The target was a PIN domain-containing protein from the DPANN group, possibly a single domain of it: MDLVIDANILFAALIKKGKTEELLFKDNLHIFAPEFIFEEFEKYSSLILEKTERSKEEFEKLIEILRKRIKIISSEETEEYLIEAIKICPDKKDTDYFALALKMNCAIWSNDNTIKAKQNRIDIYSTEDLMKLI

The starting binder was a nanobody, numbered sequentially along its chain: QVQLVESGGGVVQAGGSLRLSCAASGSILFIIVAAWYRQAPGNVRRLVAAIRSSRGGRNYEDSVRGRFTISRDNAENTVSLQMNSLKPEDTAIYYCNVKALLRATLLSENSWGQGTQVTVSS

Predicted starting complex, target first:
Amino acid sequence: MDLVIDANILFAALIKKGKTEELLFKDNLHIFAPEFIFEEFEKYSSLILEKTERSKEEFEKLIEILRKRIKIISSEETEEYLIEAIKICPDKKDTDYFALALKMNCAIWSNDNTIKAKQNRIDIYSTEDLMKLI
Amino acid sequence: QVQLVESGGGVVQAGGSLRLSCAASGSILFIIVAAWYRQAPGNVRRLVAAIRSSRGGRNYEDSVRGRFTISRDNAENTVSLQMNSLKPEDTAIYYCNVKALLRATLLSENSWGQGTQVTVSS
């Protein structure tokens, strides 16, 4: 199963252990992210560090695992999908994730109820949805 | 910490070419923005070229557009500036600037190189 991952899913895993981390390590999931995700990490990294319940060693180890687990797709590879993504995307900040999901012809892994409720072109799987499907 | 090592500066005749290189080292997760600045004698440091990784955008000072090309190698954490059709007014100290996310903390660090001299003679 191919999935485009939302940055907030990764933030949750970095803050504490839970079902998100268990899903990230499932061998039958192929996880993709746009390069834009690193701009979101830069924006929220201080908050993540403030909130994390993980030790420094655990946090660093998880970053290394996630770096190998998640495939980063360049903005050049999604460029031709940006116009369609803008039309269907409820929030402009999510455009890169929608462009990648269109390119990959796959769902987005997100707990955002707004993007699930306000469009139906791209399937949105919550963490709970994925736990039921796998 | 991110450390930057610059190379490729020197003396060249007008109309010639140089390629500047900047190797970033440290526990780097991702280079968000990379840039080259230059400072001519008696002037302030000014942006020459920048590259953003998230949208792949390249931006150039008007005086170098079409002559200079910035590029990035994500696998090697290097940034390069190909400088063609060099003019005496391109004579300056060239500085590499990198904004990178660190692996350990996900915090960004803005780093500068020591600078490399480029001299274009008539």

All structures and outcomes here came from computation, not from experiment.

Given asparagine in place of Leu101 and tryptophan in place of Arg103, both in the binder's CDR3, the first design was expected to bind less well than the starting nanobody. Leu101 had rested against the target's Phe38 and Glu42, whereas asparagine found no lasting partner. Tryptophan reached the target's Ile63 but gave up arginine's salt bridge to Glu64. Either loss could have mattered.

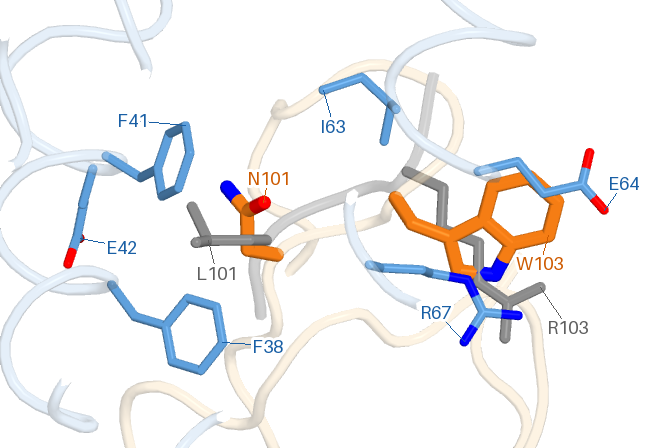
Asparagine for Leu101 and tryptophan for Arg103 near the target's Phe38, Glu42, Ile63 and Glu64, with old side chains gray, new ones orange and target residues blue. Dashes in these pictures mark polar contacts in a single prediction; the text counts only contacts that most of the models share.

In this model, asparagine in place of Lys99 in CDR3 appeared to leave the binder far worse at binding. Lysine had formed a salt bridge with the target's Glu42, and without it no reliable pose emerged. We can infer that a shorter, neutral side chain was a poor partner for that glutamate.

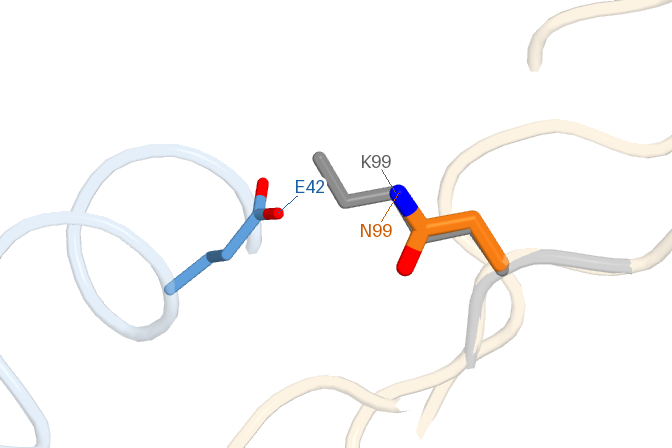
Asparagine for Lys99, laid onto the earlier pose beside the target's Glu42.

With aspartate in place of Lys99 and methionine in place of Leu106, also in CDR3, predicted affinity moved sharply downward. The model could not place this binder with confidence. Leu106 had sat against the target's Phe41, Phe59 and Ile63, and methionine kept that greasy character. Aspartate, however, swapped a favorable charge for one likely to repel the target's Glu42, making it the stronger suspect.

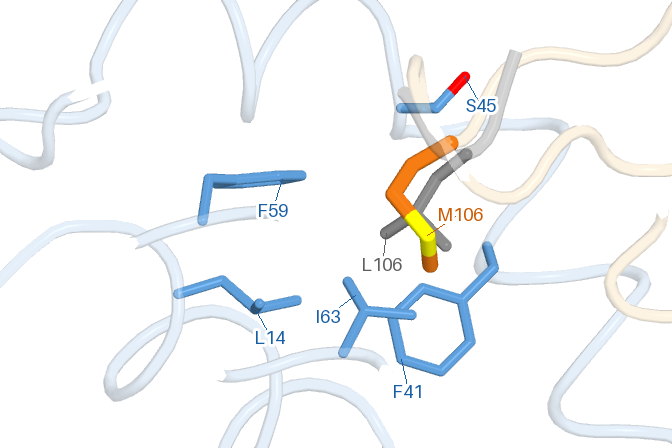
Methionine for Leu106, laid onto the earlier pose near the target's Phe41, Phe59 and Ile63.

Given leucine in place of Phe30 in CDR1 and aspartate in place of Ser53 in CDR2, the design was expected to fall far short of the running best, still the starting nanobody. Phe30 had leaned on the target's Glu35 and Phe38, while Ser53 only grazed Glu35 and Ser75. No dependable pose remained, perhaps because a ring was lost, or because a negative charge was brought toward an acidic surface.

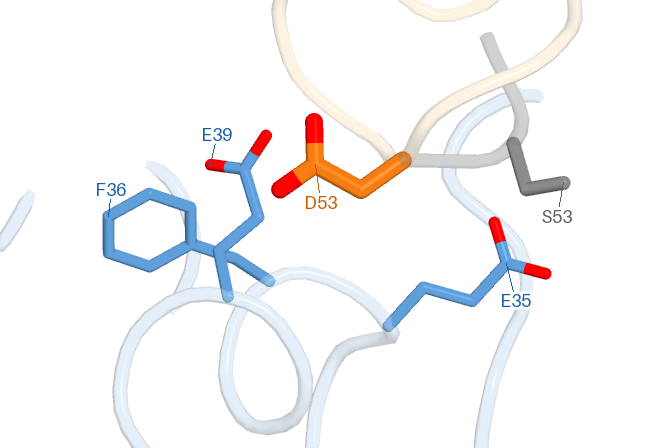
Aspartate for Ser53 near the target's Glu35, Phe36 and Glu39.

Tyrosine in place of Leu29 in CDR1 appeared, in the model, to weaken binding. Like leucine, it lay against the target's Phe38 and Arg67, so the differences were elsewhere. The binder's Ser53 gained a hydrogen bond to the target's Glu39, but its Ser54 lost contacts with Glu39 and Ser75, and its Arg103 lost the bridge to Glu64. The larger ring may have nudged the whole binder.

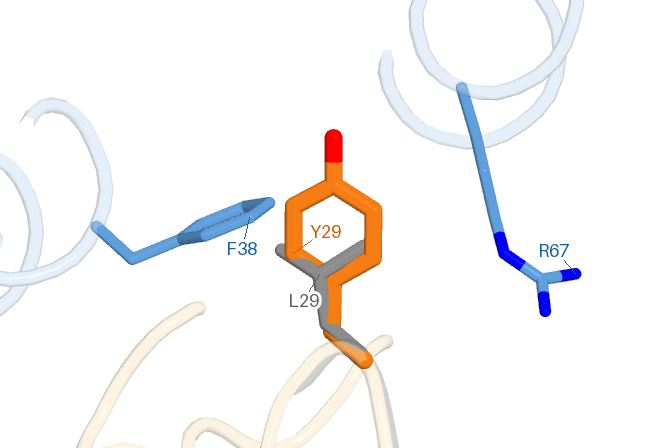
Tyrosine for Leu29 beside the target's Phe38 and Arg67.

With histidine alone in place of Leu101, predicted affinity dropped steeply. Leucine's contacts with the target's Phe38 and Glu42 gave way to an uncertain pose. Together with the earlier asparagine, this suggested that a polar side chain was a poor replacement for leucine's hydrocarbon surface.

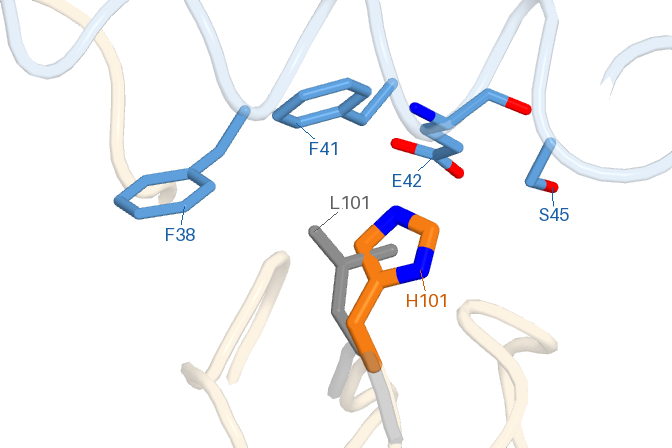
Histidine for Leu101 near the target's Phe38, Phe41 and Glu42.

Given proline in place of Leu101 and isoleucine in place of Leu107, both in CDR3, the design was expected to trail the running best by a wide margin. Leu107 had touched the target's Ser45 and Leu49, but the variant had no trustworthy pose to compare. Proline restricts the backbone and isoleucine branches close to it, so either might have distorted the loop.

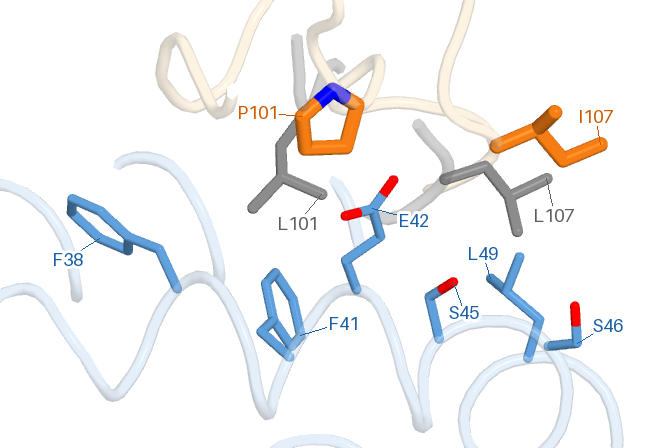
Proline for Leu101 and isoleucine for Leu107 near the target's Phe38, Glu42, Ser45 and Leu49.

In this model, threonine in place of Ser53 and tyrosine in place of Ser108 in CDR3 appeared to leave a much poorer binder. Ser108 had fitted against the target's Glu42 and hydrogen-bonded to it. Both substitutions kept a hydroxyl but added bulk, so crowding could explain why no convincing complex formed.

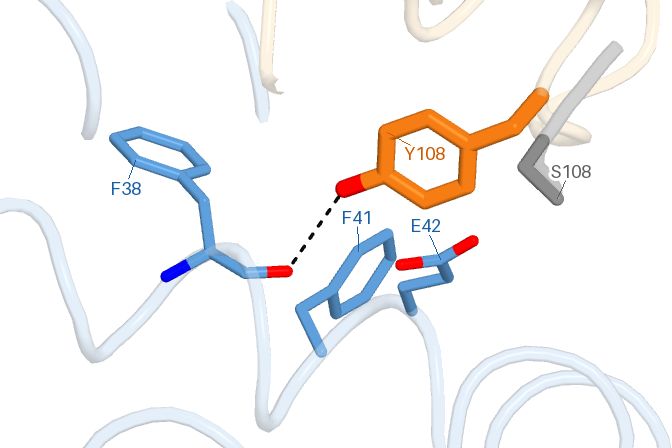
Tyrosine for Ser108 near the target's Phe38, Phe41 and Glu42.

With isoleucine in place of both Phe30 and Ser54, the latter in CDR2, computed affinity fell a long way. Ile30 kept the target's Phe38 but lost Glu35. Ile54 lay against the target's Glu35, Phe36 and Glu39, without serine's hydrogen bonds to Glu39 and Ser75. Covering carboxylates with hydrocarbon may have been costly, though neither change was tested alone.

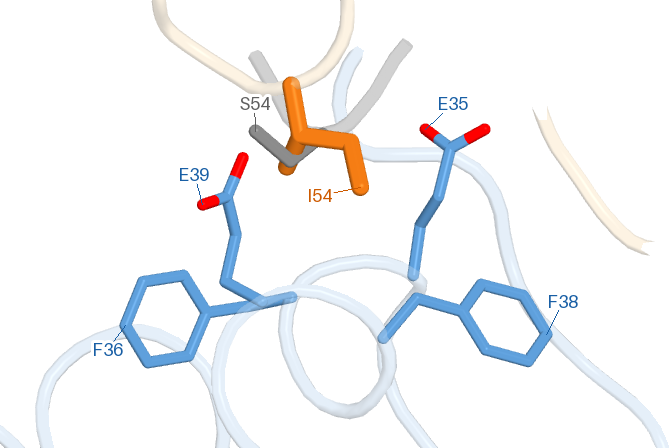
Isoleucine for Ser54 near the target's Glu35, Phe36 and Glu39.

Given aspartate in place of Ala104 and phenylalanine in place of Leu106, both in CDR3, the design was expected to surpass the running best in binding. Phe106 kept leucine's contacts with the target's Phe41, Phe59 and Ile63 and the backbone hydrogen bond to Ser45, while also reaching Leu49 and Glu60. Asp104 traded alanine's contact with the target's Glu60 for a backbone hydrogen bond to Lys56. In CDR2, Ser53 gained hydrogen bonds to the target's Glu39 as Ser54 lost some contacts. Fuller coverage of the hydrophobic patch was a plausible cause, but the substitutions came as a pair, and both were carried forward.

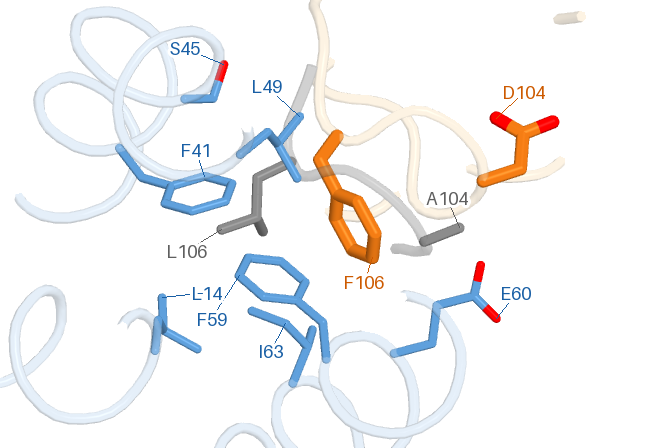
Phenylalanine for Leu106 and aspartate for Ala104 near the target's Phe41, Leu49, Phe59, Glu60 and Ile63.

Isoleucine in place of both Lys99 and Phe106 appeared to make modelled binding far worse. Ile99 hardly met the target's Glu42, so the salt bridge was gone. Ile106 held the target's Phe59 and Ile63 and brushed Ser45 and Ile48, but let go of Phe41, Leu49 and Glu60. The lost charge and the lost ring could both have contributed.

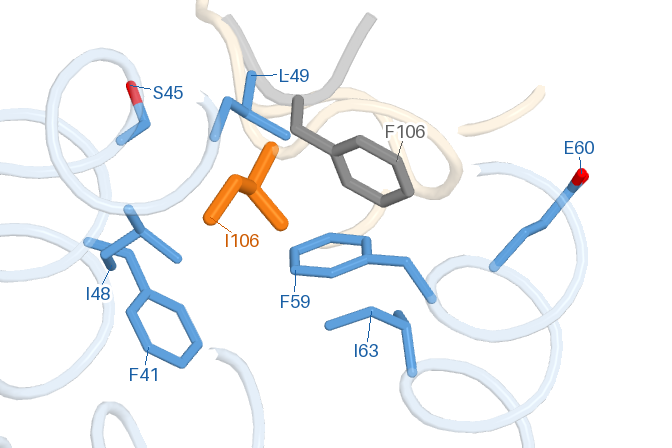
Isoleucine for Phe106 near the target's Phe41, Ile48, Leu49, Phe59 and Ile63.

With leucine in place of Phe30 and proline in place of Ile32, both in CDR1, predicted affinity declined steeply. Ile32 had spanned the target's Phe38, Glu39 and Glu42, next to where Phe30 lay. The variant's pose was unresolved, possibly because proline reshaped the loop or leucine could not stand in for a flat ring.

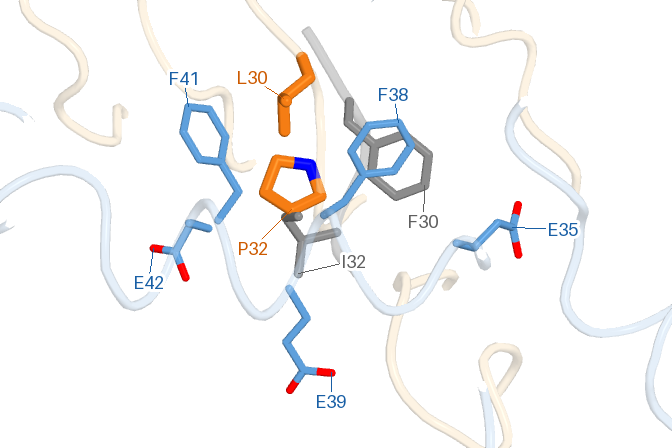
Leucine for Phe30 and proline for Ile32 near the target's Glu35, Phe38, Glu39 and Glu42.

Given tyrosine in place of Arg52 and leucine in place of Arg55, both in CDR2, the design was expected to bind far less well than the running best. Arg52 had formed a salt bridge with the target's Glu39, and Arg55 had engaged Asp96 and the backbone of Lys92. No credible pose survived. Stripping this much positive charge from a loop facing acids may have been responsible, but the two effects could not be separated.

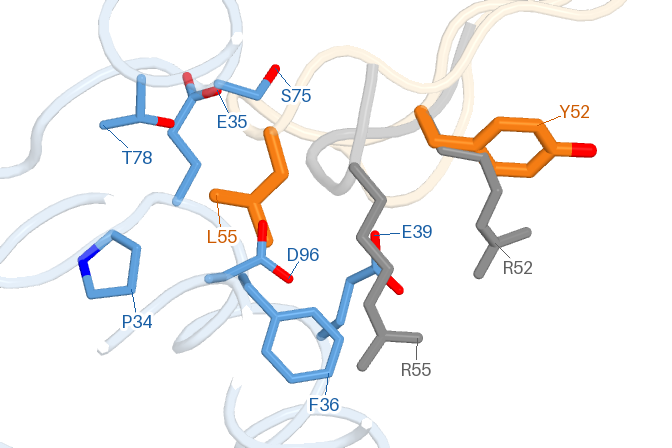
Tyrosine for Arg52 and leucine for Arg55, laid onto the earlier pose near the target's Glu39, Ser75 and Asp96.

In this model, isoleucine in place of Phe30 and lysine in place of Arg103 appeared to impair binding severely. Ile30 again touched the target's Phe38 without reaching Glu35. Lys103 kept the positive charge, yet lost the salt bridge to the target's Glu64 and merely skimmed Glu60. Charge alone, it seemed, did not secure that bridge.

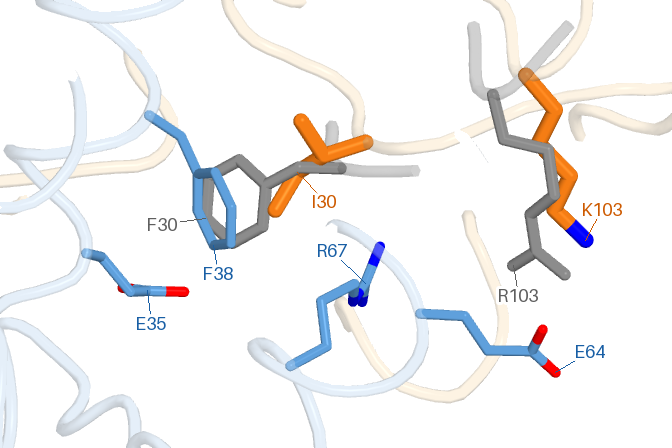
Isoleucine for Phe30 and lysine for Arg103 near the target's Glu35, Phe38, Glu64 and Arg67.

With tyrosine in place of Ile32 and histidine in place of Arg58 in CDR2, computed affinity moved far downward, and the binder could not be reliably positioned. Tyrosine may have been too large for isoleucine's place among the target's Phe38, Glu39 and Glu42. Histidine, short and mostly neutral, was also unlikely to reproduce arginine's salt bridge to the target's Glu76.

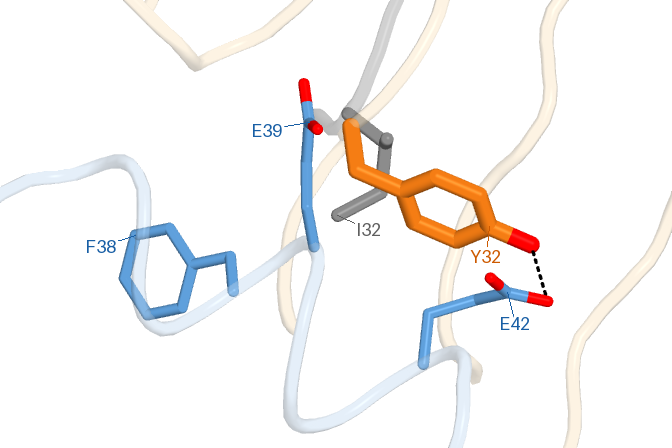
Tyrosine for Ile32 near the target's Phe38, Glu39 and Glu42.

Given histidine alone in place of Phe30, the design was expected to bind better than the running best. Histidine still lay against the target's Glu35 and Phe38, and it added a hydrogen bond to Glu35, although the binder's Ser53 and Arg55 lost backbone hydrogen bonds. Unlike leucine or isoleucine, it offered a flat ring with a hydrogen-bond donor, which probably suited a spot that was part aromatic and part acidic. His30 was kept.

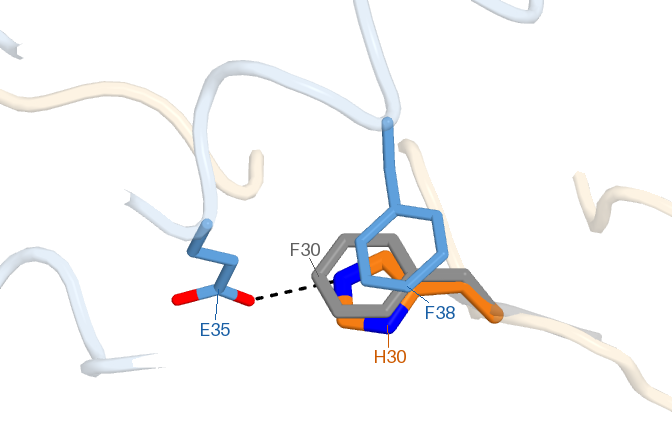
Histidine for Phe30 beside the target's Glu35 and Phe38.

Glycine in place of Ser53 and valine in place of Arg55 appeared to improve modelled binding. Gly53 gave up serine's contacts with the target's Glu35, Glu39 and Ser75 for a backbone-to-backbone hydrogen bond with Phe36. Val55 gave up a salt bridge to the target's Asp96, but bonded to that residue through its backbone and nestled against it, Ser75, Thr78 and Leu82. Smaller residues may have let CDR2 settle closer, offsetting Ser54's lost hydrogen bonds to the target's Glu39. Both substitutions joined the running best, their separate contributions unknown.

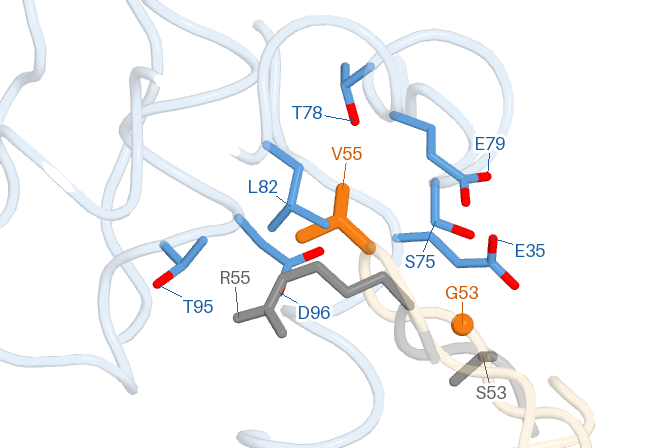
Glycine for Ser53 and valine for Arg55 near the target's Glu35, Ser75, Thr78, Leu82 and Asp96.

With aspartate in place of Ser54 and phenylalanine in place of Arg103, predicted affinity fell sharply. Ser54 had rested on the target's Phe36, whereas aspartate, despite a backbone hydrogen bond to Ser75, put its charge near Glu39. The binder's Gly53 also lost its backbone bond. Phe103 touched the target's Ile63 and Glu64 but could form no salt bridge. Repulsion and lost attraction may have acted together.

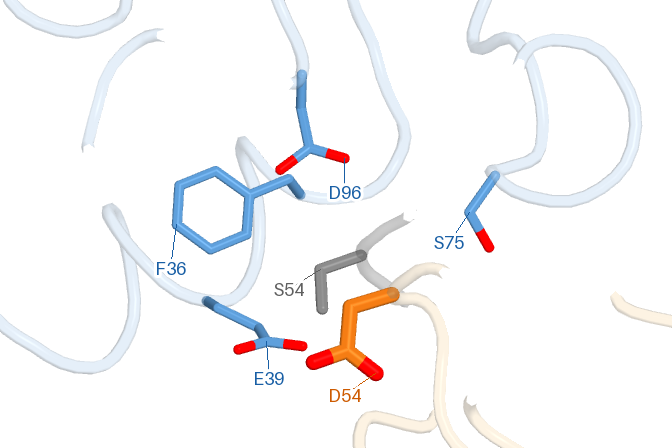
Aspartate for Ser54 near the target's Phe36, Glu39 and Ser75.

The best design overall carried His30, Gly53, Val55, Asp104 and Phe106, had a confidently modelled interface, and was predicted to bind far better than the starting nanobody: QVQLVESGGGVVQAGGSLRLSCAASGSILHIIVAAWYRQAPGNVRRLVAAIRGSVGGRNYEDSVRGRFTISRDNAENTVSLQMNSLKPEDTAIYYCNVKALLRDTFLSENSWGQGTQVTVSS

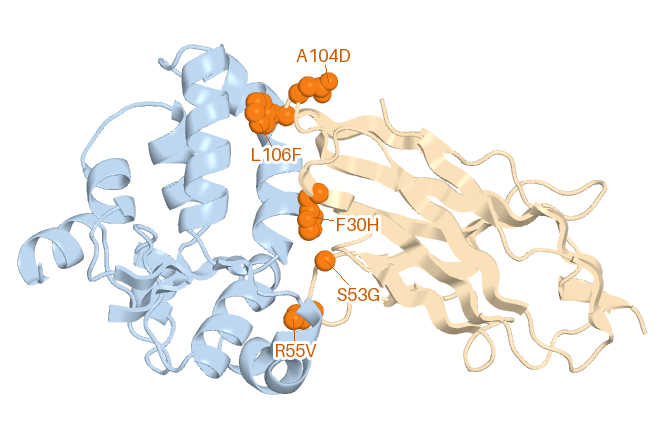
The whole final complex, with the target pale blue, the binder pale orange and side chains that differ from the start as orange spheres.

What, then, did this target want? The predictions favored a binder that answered its acidic helices with well-placed positive charges. The evidence was clearest for Lys99 against the target's Glu42. The binder's Arg52, Arg58 and Arg103 paired with Glu39, Glu76 and Glu64 respectively, and its framework Arg72 with Glu35 and Glu76, though no arginine was changed alone.

Among those charges, the predictions favored hydrophobic side chains of the right shape: Leu29, Ile32 and Leu101 in the binder, and phenylalanine at 106, introduced together with Asp104, over the target's Phe41, Leu49, Phe59 and Ile63. Binder position 30 did best with a ring that could hydrogen-bond to the target's Glu35. Small residues were favored at 53, 54 and 108, and compact valine at 55 when accompanied by Gly53.

The predictions argued against removing Lys99, making position 101 polar or putting tyrosine at 29. More tentatively, since these came in pairs, they disfavored aspartate at 53 or 54 near the target's glutamates, leucine or isoleucine at 30, proline at 32 or 101, and bulky rings at 32 or 108.